Engineer: The binder covers a patch of short helices, loops and strands on a bacterial putative restriction endonuclease domain-containing protein.

Target: MTSTASEQIRWTTADLELFPDDGKRYEIIDGELFVTRAPHWKHQTACVKVGTQLEIWSNETGLGQVAFAPGIIFNDTDNVIPDVVWVSNQRLSEILDEAGHLIGAPELVIEVLSPGEVQKKRDKQLKLKLYSVQGVQEYWIFDREKETVGIYRRENGVLKLAATLYKEDNLTSSLLPGFSCAVKVCFS

Starting minibinder, 67 residues: MSEEKKHLLHIARVLLNKGQSEGFKGFNEEDKKYYREIIKDYEENDTPNEVIKDAIKVLLPIMVSEI

A model of the two together, with the target as the first chain:
């Protein structure tokens, strides 16, 4: 079984118009296509629980906004749909396009892992590299199987694993002064 | 030929080859022949890009429905 360069497609943002409107997620990372079906119920509830706490905090402080599954178009070969983002008001005004997509990095990106090695490679390797290059400040990876949150923070231009949080821990961030969210609540 | 035409041809060929080798449901030998002829015509003539894009739109859902 052999795969050659002539048998691989390098997908672009322009190619997305060719995909069906079928409720699936179509992401392009460095020209590679990732297709995601509707996620597990608990993937969705984790998104809701962390997103709700971000929304409450954002409303109280007026510092930014949270969104579920926004489209981010970094360039022709990098077009993604992270599970949750938080973005400051000033940054949002800089990167929200007329079609309602982001065209640059929000400060905070959150992914909730789906089972499988392809999905883990996507989030822990490919998206980590992409978000580092594009200037994301913090990247949180929720692992439903281990019930942990990997916290990656930008240091010297690169996102590095700064902490792994467990059920007894609270999510906090210098991006979000006063924000605190119990990890166990996100997985409950 | 233009870079866009090369790109669209490549997409169509890869999708059709995957369909042939993987035995997609409902995609018989007549369907394969039909799209192979569309690809050949697009390559050899001044056929509008929309013709090959329409073919790709048919081939893509078959491919992504298996995920």
């Amino acid at each position: 079984m052999t795969s050659t360069a002539s048998e691989q497609i390098r997908w672009t943002t322009a190619d997305l118009e060719l995909f069906p409107d079928d409720g699936k997620r179509y992401e392009i990372i460095d020209g590679e296509l990732f297709v995601t079906r509707a996620p597990h119920w608990k993937h969705q509830t984790a998104c809701v629980k962390v997103g709700t706490q971000l929304e409450i905090w954002s409303n109280e402080t007026g510092l930014g906004q949270v969104a579920f599954a926004p489209g981010i178009i970094f360039n022709d070969t990098d077009n993604v749909i992270p599970d949750v983002v938080w973005v400051s008001n000033q940054r949002l005004s800089e990167i929200l396009d007329e079609a309602g997509h982001l065209i640059g990095a929000p400060e905070l990106v959150i992914e909730v892992l789906s089972p499988g090695e392809v999905q883990k490679k996507r989030d822990k390797q490919l998206k980590l590299k992409l978000y580092s290059v594009q200037g994301v400040q913090e990247y949180w990876i929720f692992d439903r199987e281990k019930e942990t949150v990997g916290i990656y923070r930008r240091e010297n231009g690169v996102l590095k694993l700064a902490a792994t949080l467990y059920k007894e821990d609270n999510l906090t961030s210098s991006l979000l002064p006063g924000f605190s969210c119990a990890v166990k609540v996100c997985f409950s | 030929m233009s870079e866009e035409k090369k790109h669209l041809l490549h997409i169509a060929r890869v999708l059709l080859n995957k369909g042939q080798s993987e035995g997609f449901k409902g995609f018989n030998e007549e369907d394969k022949k039909y799209y192979r002829e569309i690809i050949k015509d697009y390559e050899e003539n001044d056929t509008p890009n929309e013709v090959i894009k329409d073919a790709i739109k048919v081939l893509l859902p078959i491919m992504v429905s298996e995920i």

Analyst: That patch mixes hydrophobic target residues (I9, W11, L18, F19, P20, Y26, V35) with charged ones such as E7, D15 and E17. The binder meets it with helices 1 and 3. Every structure and outcome here is computed, and none is measured. Each mutant is compared with the parent sequence, meaning the best design so far, and all swaps are in the binder.

Engineer: Quick check on L15->V: predicted gain, loss, or wash?

Analyst: A wash, so the parent sequence stays. This helix 1 leucine has no steady target contact, and valine only grazes target I9.

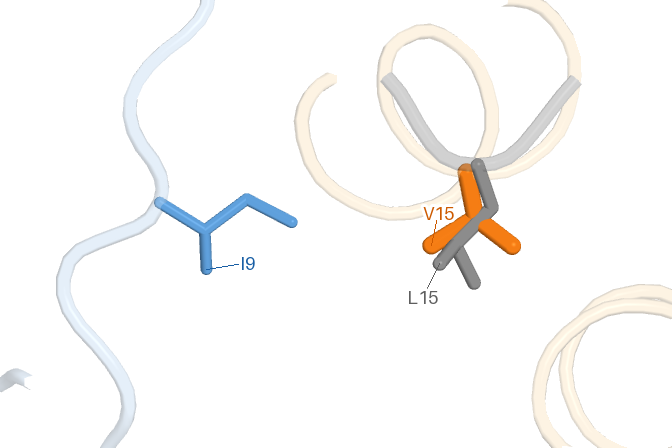
L15->V beside target I9, with the old side chain gray, the new one orange and the target blue. In every panel, a dashed line is a polar contact in that particular model; the text counts only contacts that most of the models share.

Engineer: Is H10->V + L60->V + V64->D predicted to enhance binding?

Analyst: No, to reduce it. On helix 1, V10 loses histidine's hydrogen bond to the target Q8 backbone. On helix 3, position 60 trades target L18 for P20 and Y26. D64 forms salt bridges with target K24 and R37 but gives up valine's packing against F19 and Y26, and the pose shifts. The charge pairs may not repay the lost packing, though no swap is isolated.

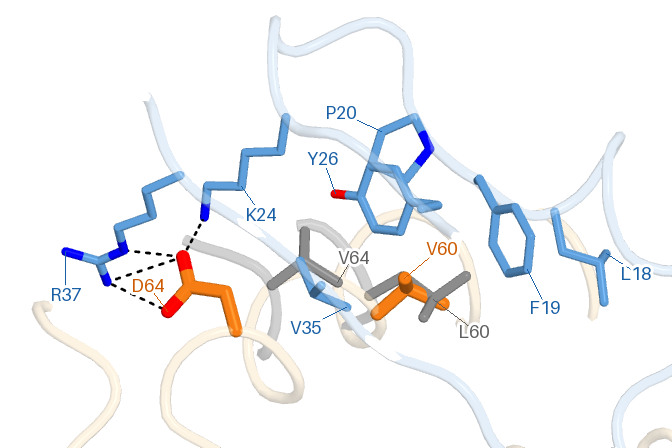
V64->D and L60->V near target L18, F19, K24, Y26 and R37, with the old binder laid onto the new pose.

Engineer: Would E66->Q be a predicted gain or loss?

Analyst: A gain, and it joins the parent sequence. The swap removes a negative charge from helix 3, but neither residue steadily touches the target, so contacts don't explain it.

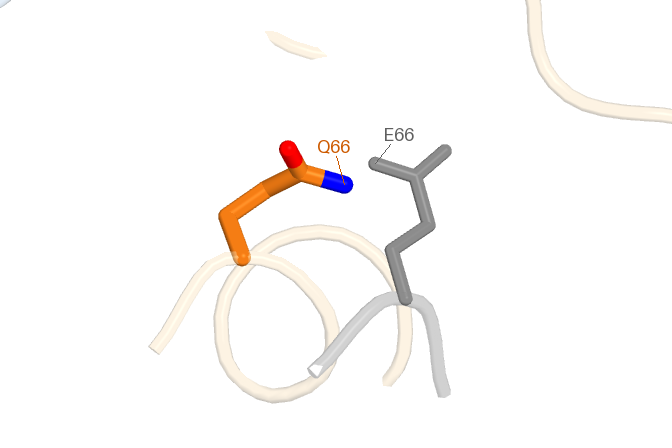
E66->Q, with the old binder laid onto the new pose and no target residue close enough to draw.

Engineer: Predict the direction in which L60->H shifts affinity.

Analyst: Downward; it likely drops sharply. Leucine rests against target L18 and F19, while histidine keeps only F19. The pose moves, and binder V64 leaves target F19 and Y26. A polar ring probably suits this greasy spot poorly.

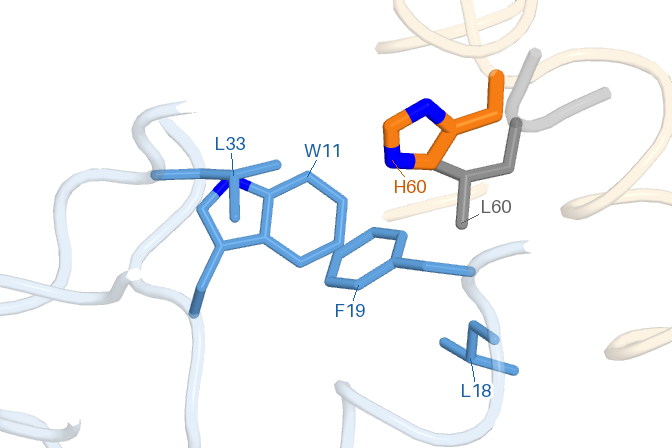
L60->H among target W11, L18, F19 and L33.

Engineer: Is the V14->R mutant worth pursuing for binding?

Analyst: No, it is predicted to bind far worse. On helix 1, arginine retains valine's packing with target E7 and I9 and adds a hydrogen bond to the E7 backbone. However, binder L60 loses target L18, and binder V64 loses target F19. The long, charged side chain may disturb how both helices sit.

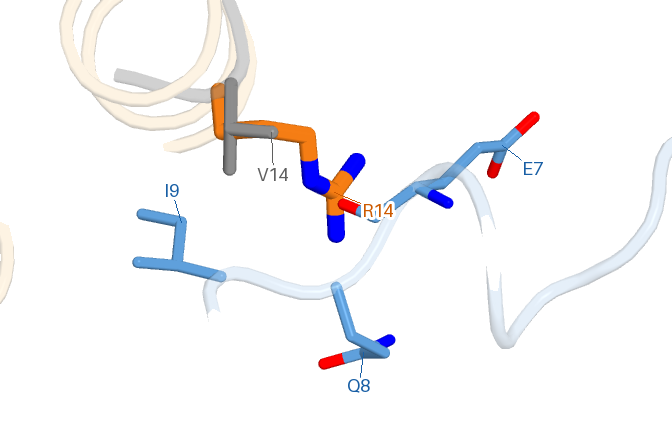
V14->R beside target E7, Q8 and I9.

Engineer: Quick check on D54->S: gain, loss, or wash?

Analyst: A predicted wash, and it isn't kept. Neither side chain at this helix 3 position holds a target contact.

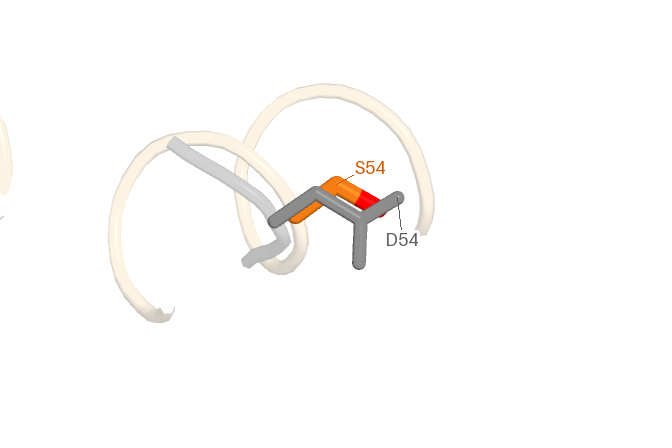
D54->S, with no target residue close enough to draw.

Engineer: Does H10->S + K53->Y + I67->V enhance binding?

Analyst: No, it greatly reduces predicted binding. S10 loses the hydrogen bond to target Q8 and scarcely reaches I9. Y53, on helix 3, still lies against target L18 but lacks lysine's salt bridge to E17. In the terminal loop, V67 preserves contact with target V35. The lost polar links are plausible causes, but their effects can't be separated.

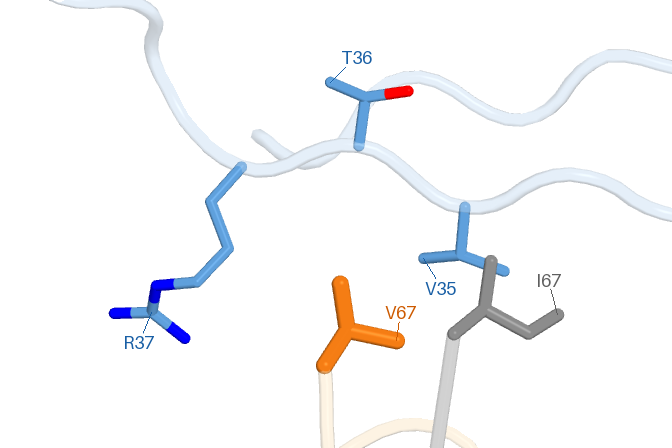
I67->V near target V35, T36 and R37, with the old binder laid onto the new pose.

Engineer: Would L60->W be a gain or a loss?

Analyst: A large predicted loss. Tryptophan reaches target W11, F19, P20, Y26 and L33 and hydrogen-bonds to Y26. Yet it leaves L18, and binder V64 loses target F19 and Y26. The bulky ring seems to win its contacts at its neighbor's expense.

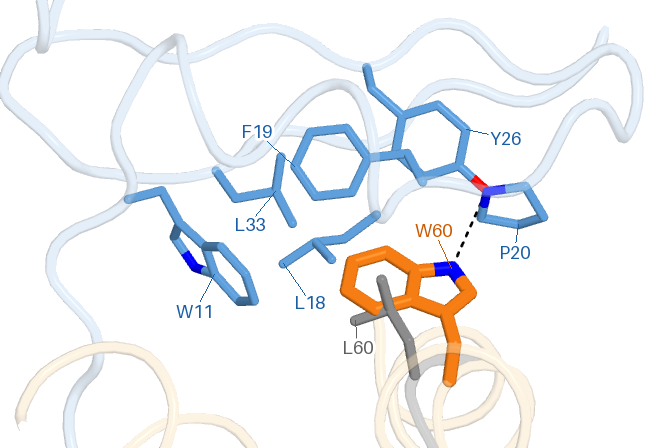
L60->W among target W11, L18, F19, P20, Y26 and L33.

Engineer: Predict which way H10->V + L60->I + M63->I shifts affinity.

Analyst: Neither way; it is likely about unchanged, so the parent sequence stands. I60 keeps leucine's target partners, L18 and F19. V10 loses the backbone hydrogen bond but nestles against target E7 and I9, while I63, on helix 3, drops a faint contact with target W11. Binder R13 gains a salt bridge to target E7, and binder V64 loses target F19. These changes may offset each other.

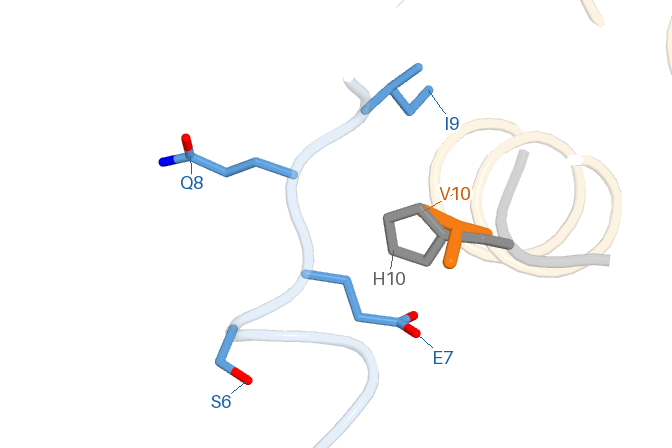
H10->V beside target S6, E7, Q8 and I9.

Engineer: Is K57->R worth pursuing?

Analyst: Not for binding, which is predicted to stay about level. Both long, positive side chains lean on target L18 from helix 3. Lysine stays.

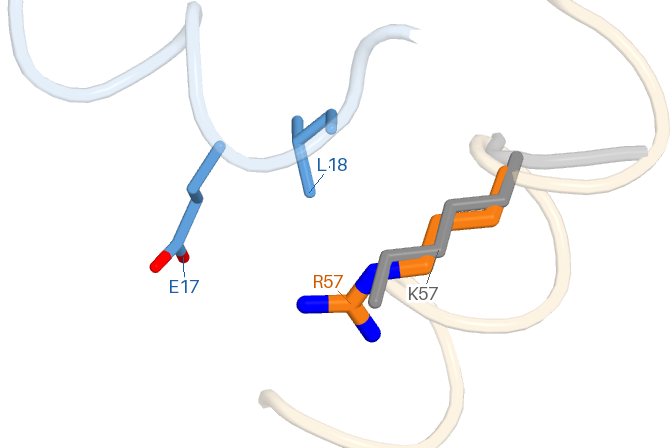
K57->R beside target E17 and L18.

Engineer: Quick check on I11->V + V14->L + I56->L: gain, loss, or wash?

Analyst: A predicted loss. The target partners are unchanged: I9 and W11 for position 11 on helix 1, E7 and I9 for 14, and L18 for 56 on helix 3. Contacts don't explain the drop, though side-chain shape may matter at one or more of these sites.

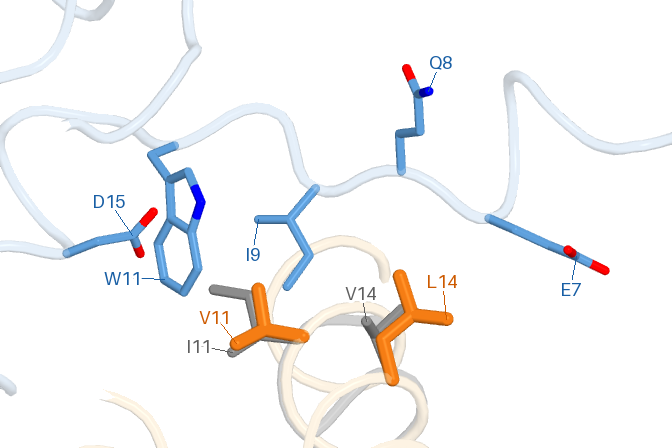
V14->L and I11->V near target E7, I9 and W11.

Engineer: Does L60->P enhance binding?

Analyst: No, modelled binding falls steeply. Proline loses leucine's hold on target L18 and F19, and binder V64 comes off target F19 and Y26. Lacking a backbone amide hydrogen, proline may also distort helix 3.

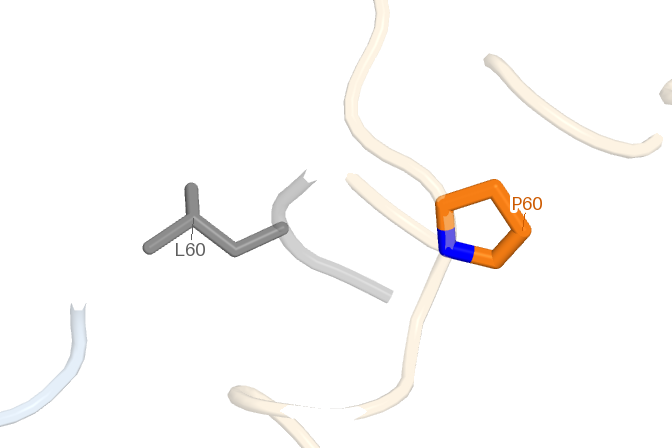
L60->P, with the old binder laid onto the new pose and no target residue close enough to draw.

Engineer: Would V14->N + L60->F + I67->R be a gain or a loss?

Analyst: A large computed loss. N14 exchanges packing against target E7 for a hydrogen bond to its backbone, and R67 lets go of target V35. F60 spreads over the same target residues as tryptophan, binder V64 again loses target F19 and Y26, and the pose shifts. That fits crowding at 60, although any of the swaps could contribute.

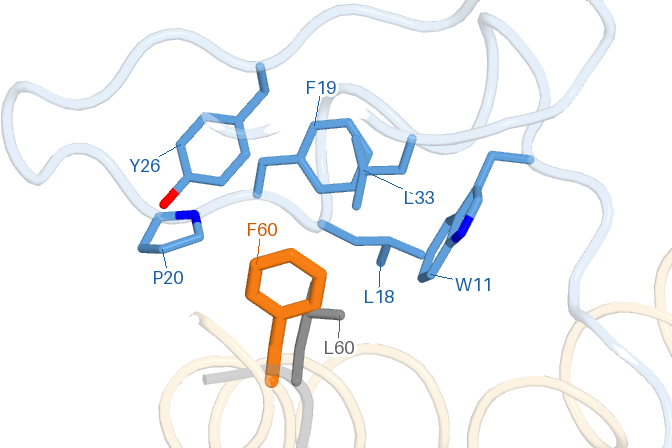
L60->F among target W11, L18, F19, P20, Y26 and L33.

Engineer: Predict which way L16->N + P61->S + I62->K shifts affinity.

Analyst: Upward; it likely rises, and all three enter the parent sequence. On helix 3, S61 meets target P20, whereas the parent's proline has no steady contact. Positions 16, on helix 1, and 62 stay off the target. Binder L15 gains target I9, and binder K53 and K57 add contacts with target E17, though binder L60 and V64 lose target L18 and F19, respectively. Removing proline may relax the helix, and polar residues may suit the other two sites, but the credit belongs to the set.

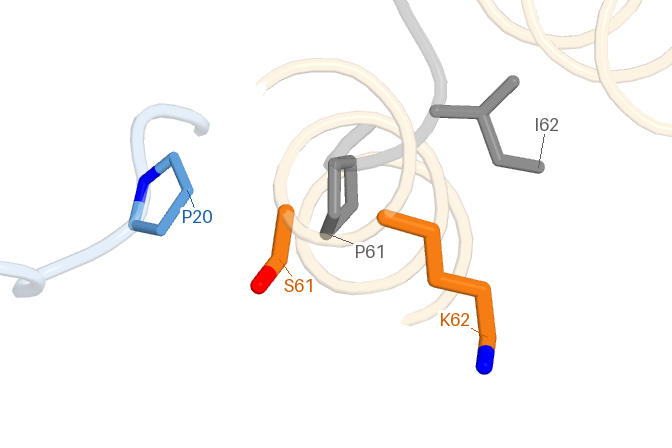
P61->S and I62->K, shown with target P20.

Engineer: Is L15->V worth pursuing in this parent sequence?

Analyst: Yes, it is predicted to bind better, and it is kept. Valine only brushes target I9, where leucine packs. Binder L60 gains target W11 and L18 while losing P20, binder V64 recovers target F19, and the added target E17 contacts disappear. The same swap is a wash in the starting design, where L15 has no steady contact, so trimming it may help only once it presses on the target.

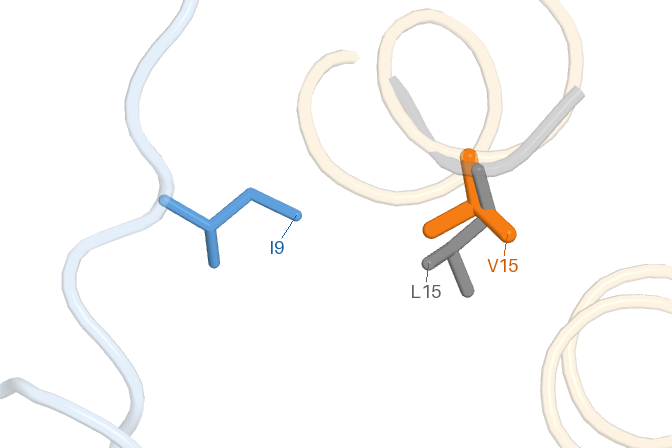
L15->V beside target I9.

Engineer: Which design ranks best overall?

Analyst: The one carrying L15->V + L16->N + P61->S + I62->K + E66->Q. It ranks far above the start, with a confidently predicted interface.

Final sequence: MSEEKKHLLHIARVVNNKGQSEGFKGFNEEDKKYYREIIKDYEENDTPNEVIKDAIKVLLSKMVSQI

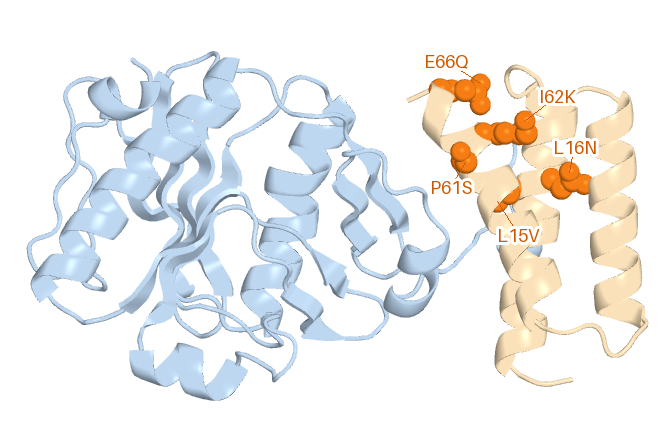
The final complex, with the target pale blue, the binder pale orange and side chains that differ from the start as orange spheres.

Engineer: What does this target want from a binder?

Analyst: The predictions favor aliphatic side chains of the right size. Binder I11 and V14 cover the area around target I9, binder I56, L60 and V64 cover target L18 through P20, and binder I67 meets target V35. Position 60 favors leucine, with isoleucine tolerated in one combination.

Around that core, binder H7 hydrogen-bonds to target D15, binder K53 pairs with target E17, and lysine or arginine at 57 rests on target L18. Binder H10 bonds to the target Q8 backbone, though one mutant holds level without it. The predictions also favor binder Q66, the set of N16, S61 and K62, and V15 alongside them.

They disfavor aromatic rings or proline at 60, arginine at 14 and, less certainly, charges at 64 or 67. An extra hydrogen bond or salt bridge is no assurance of better predicted binding when hydrophobic packing suffers.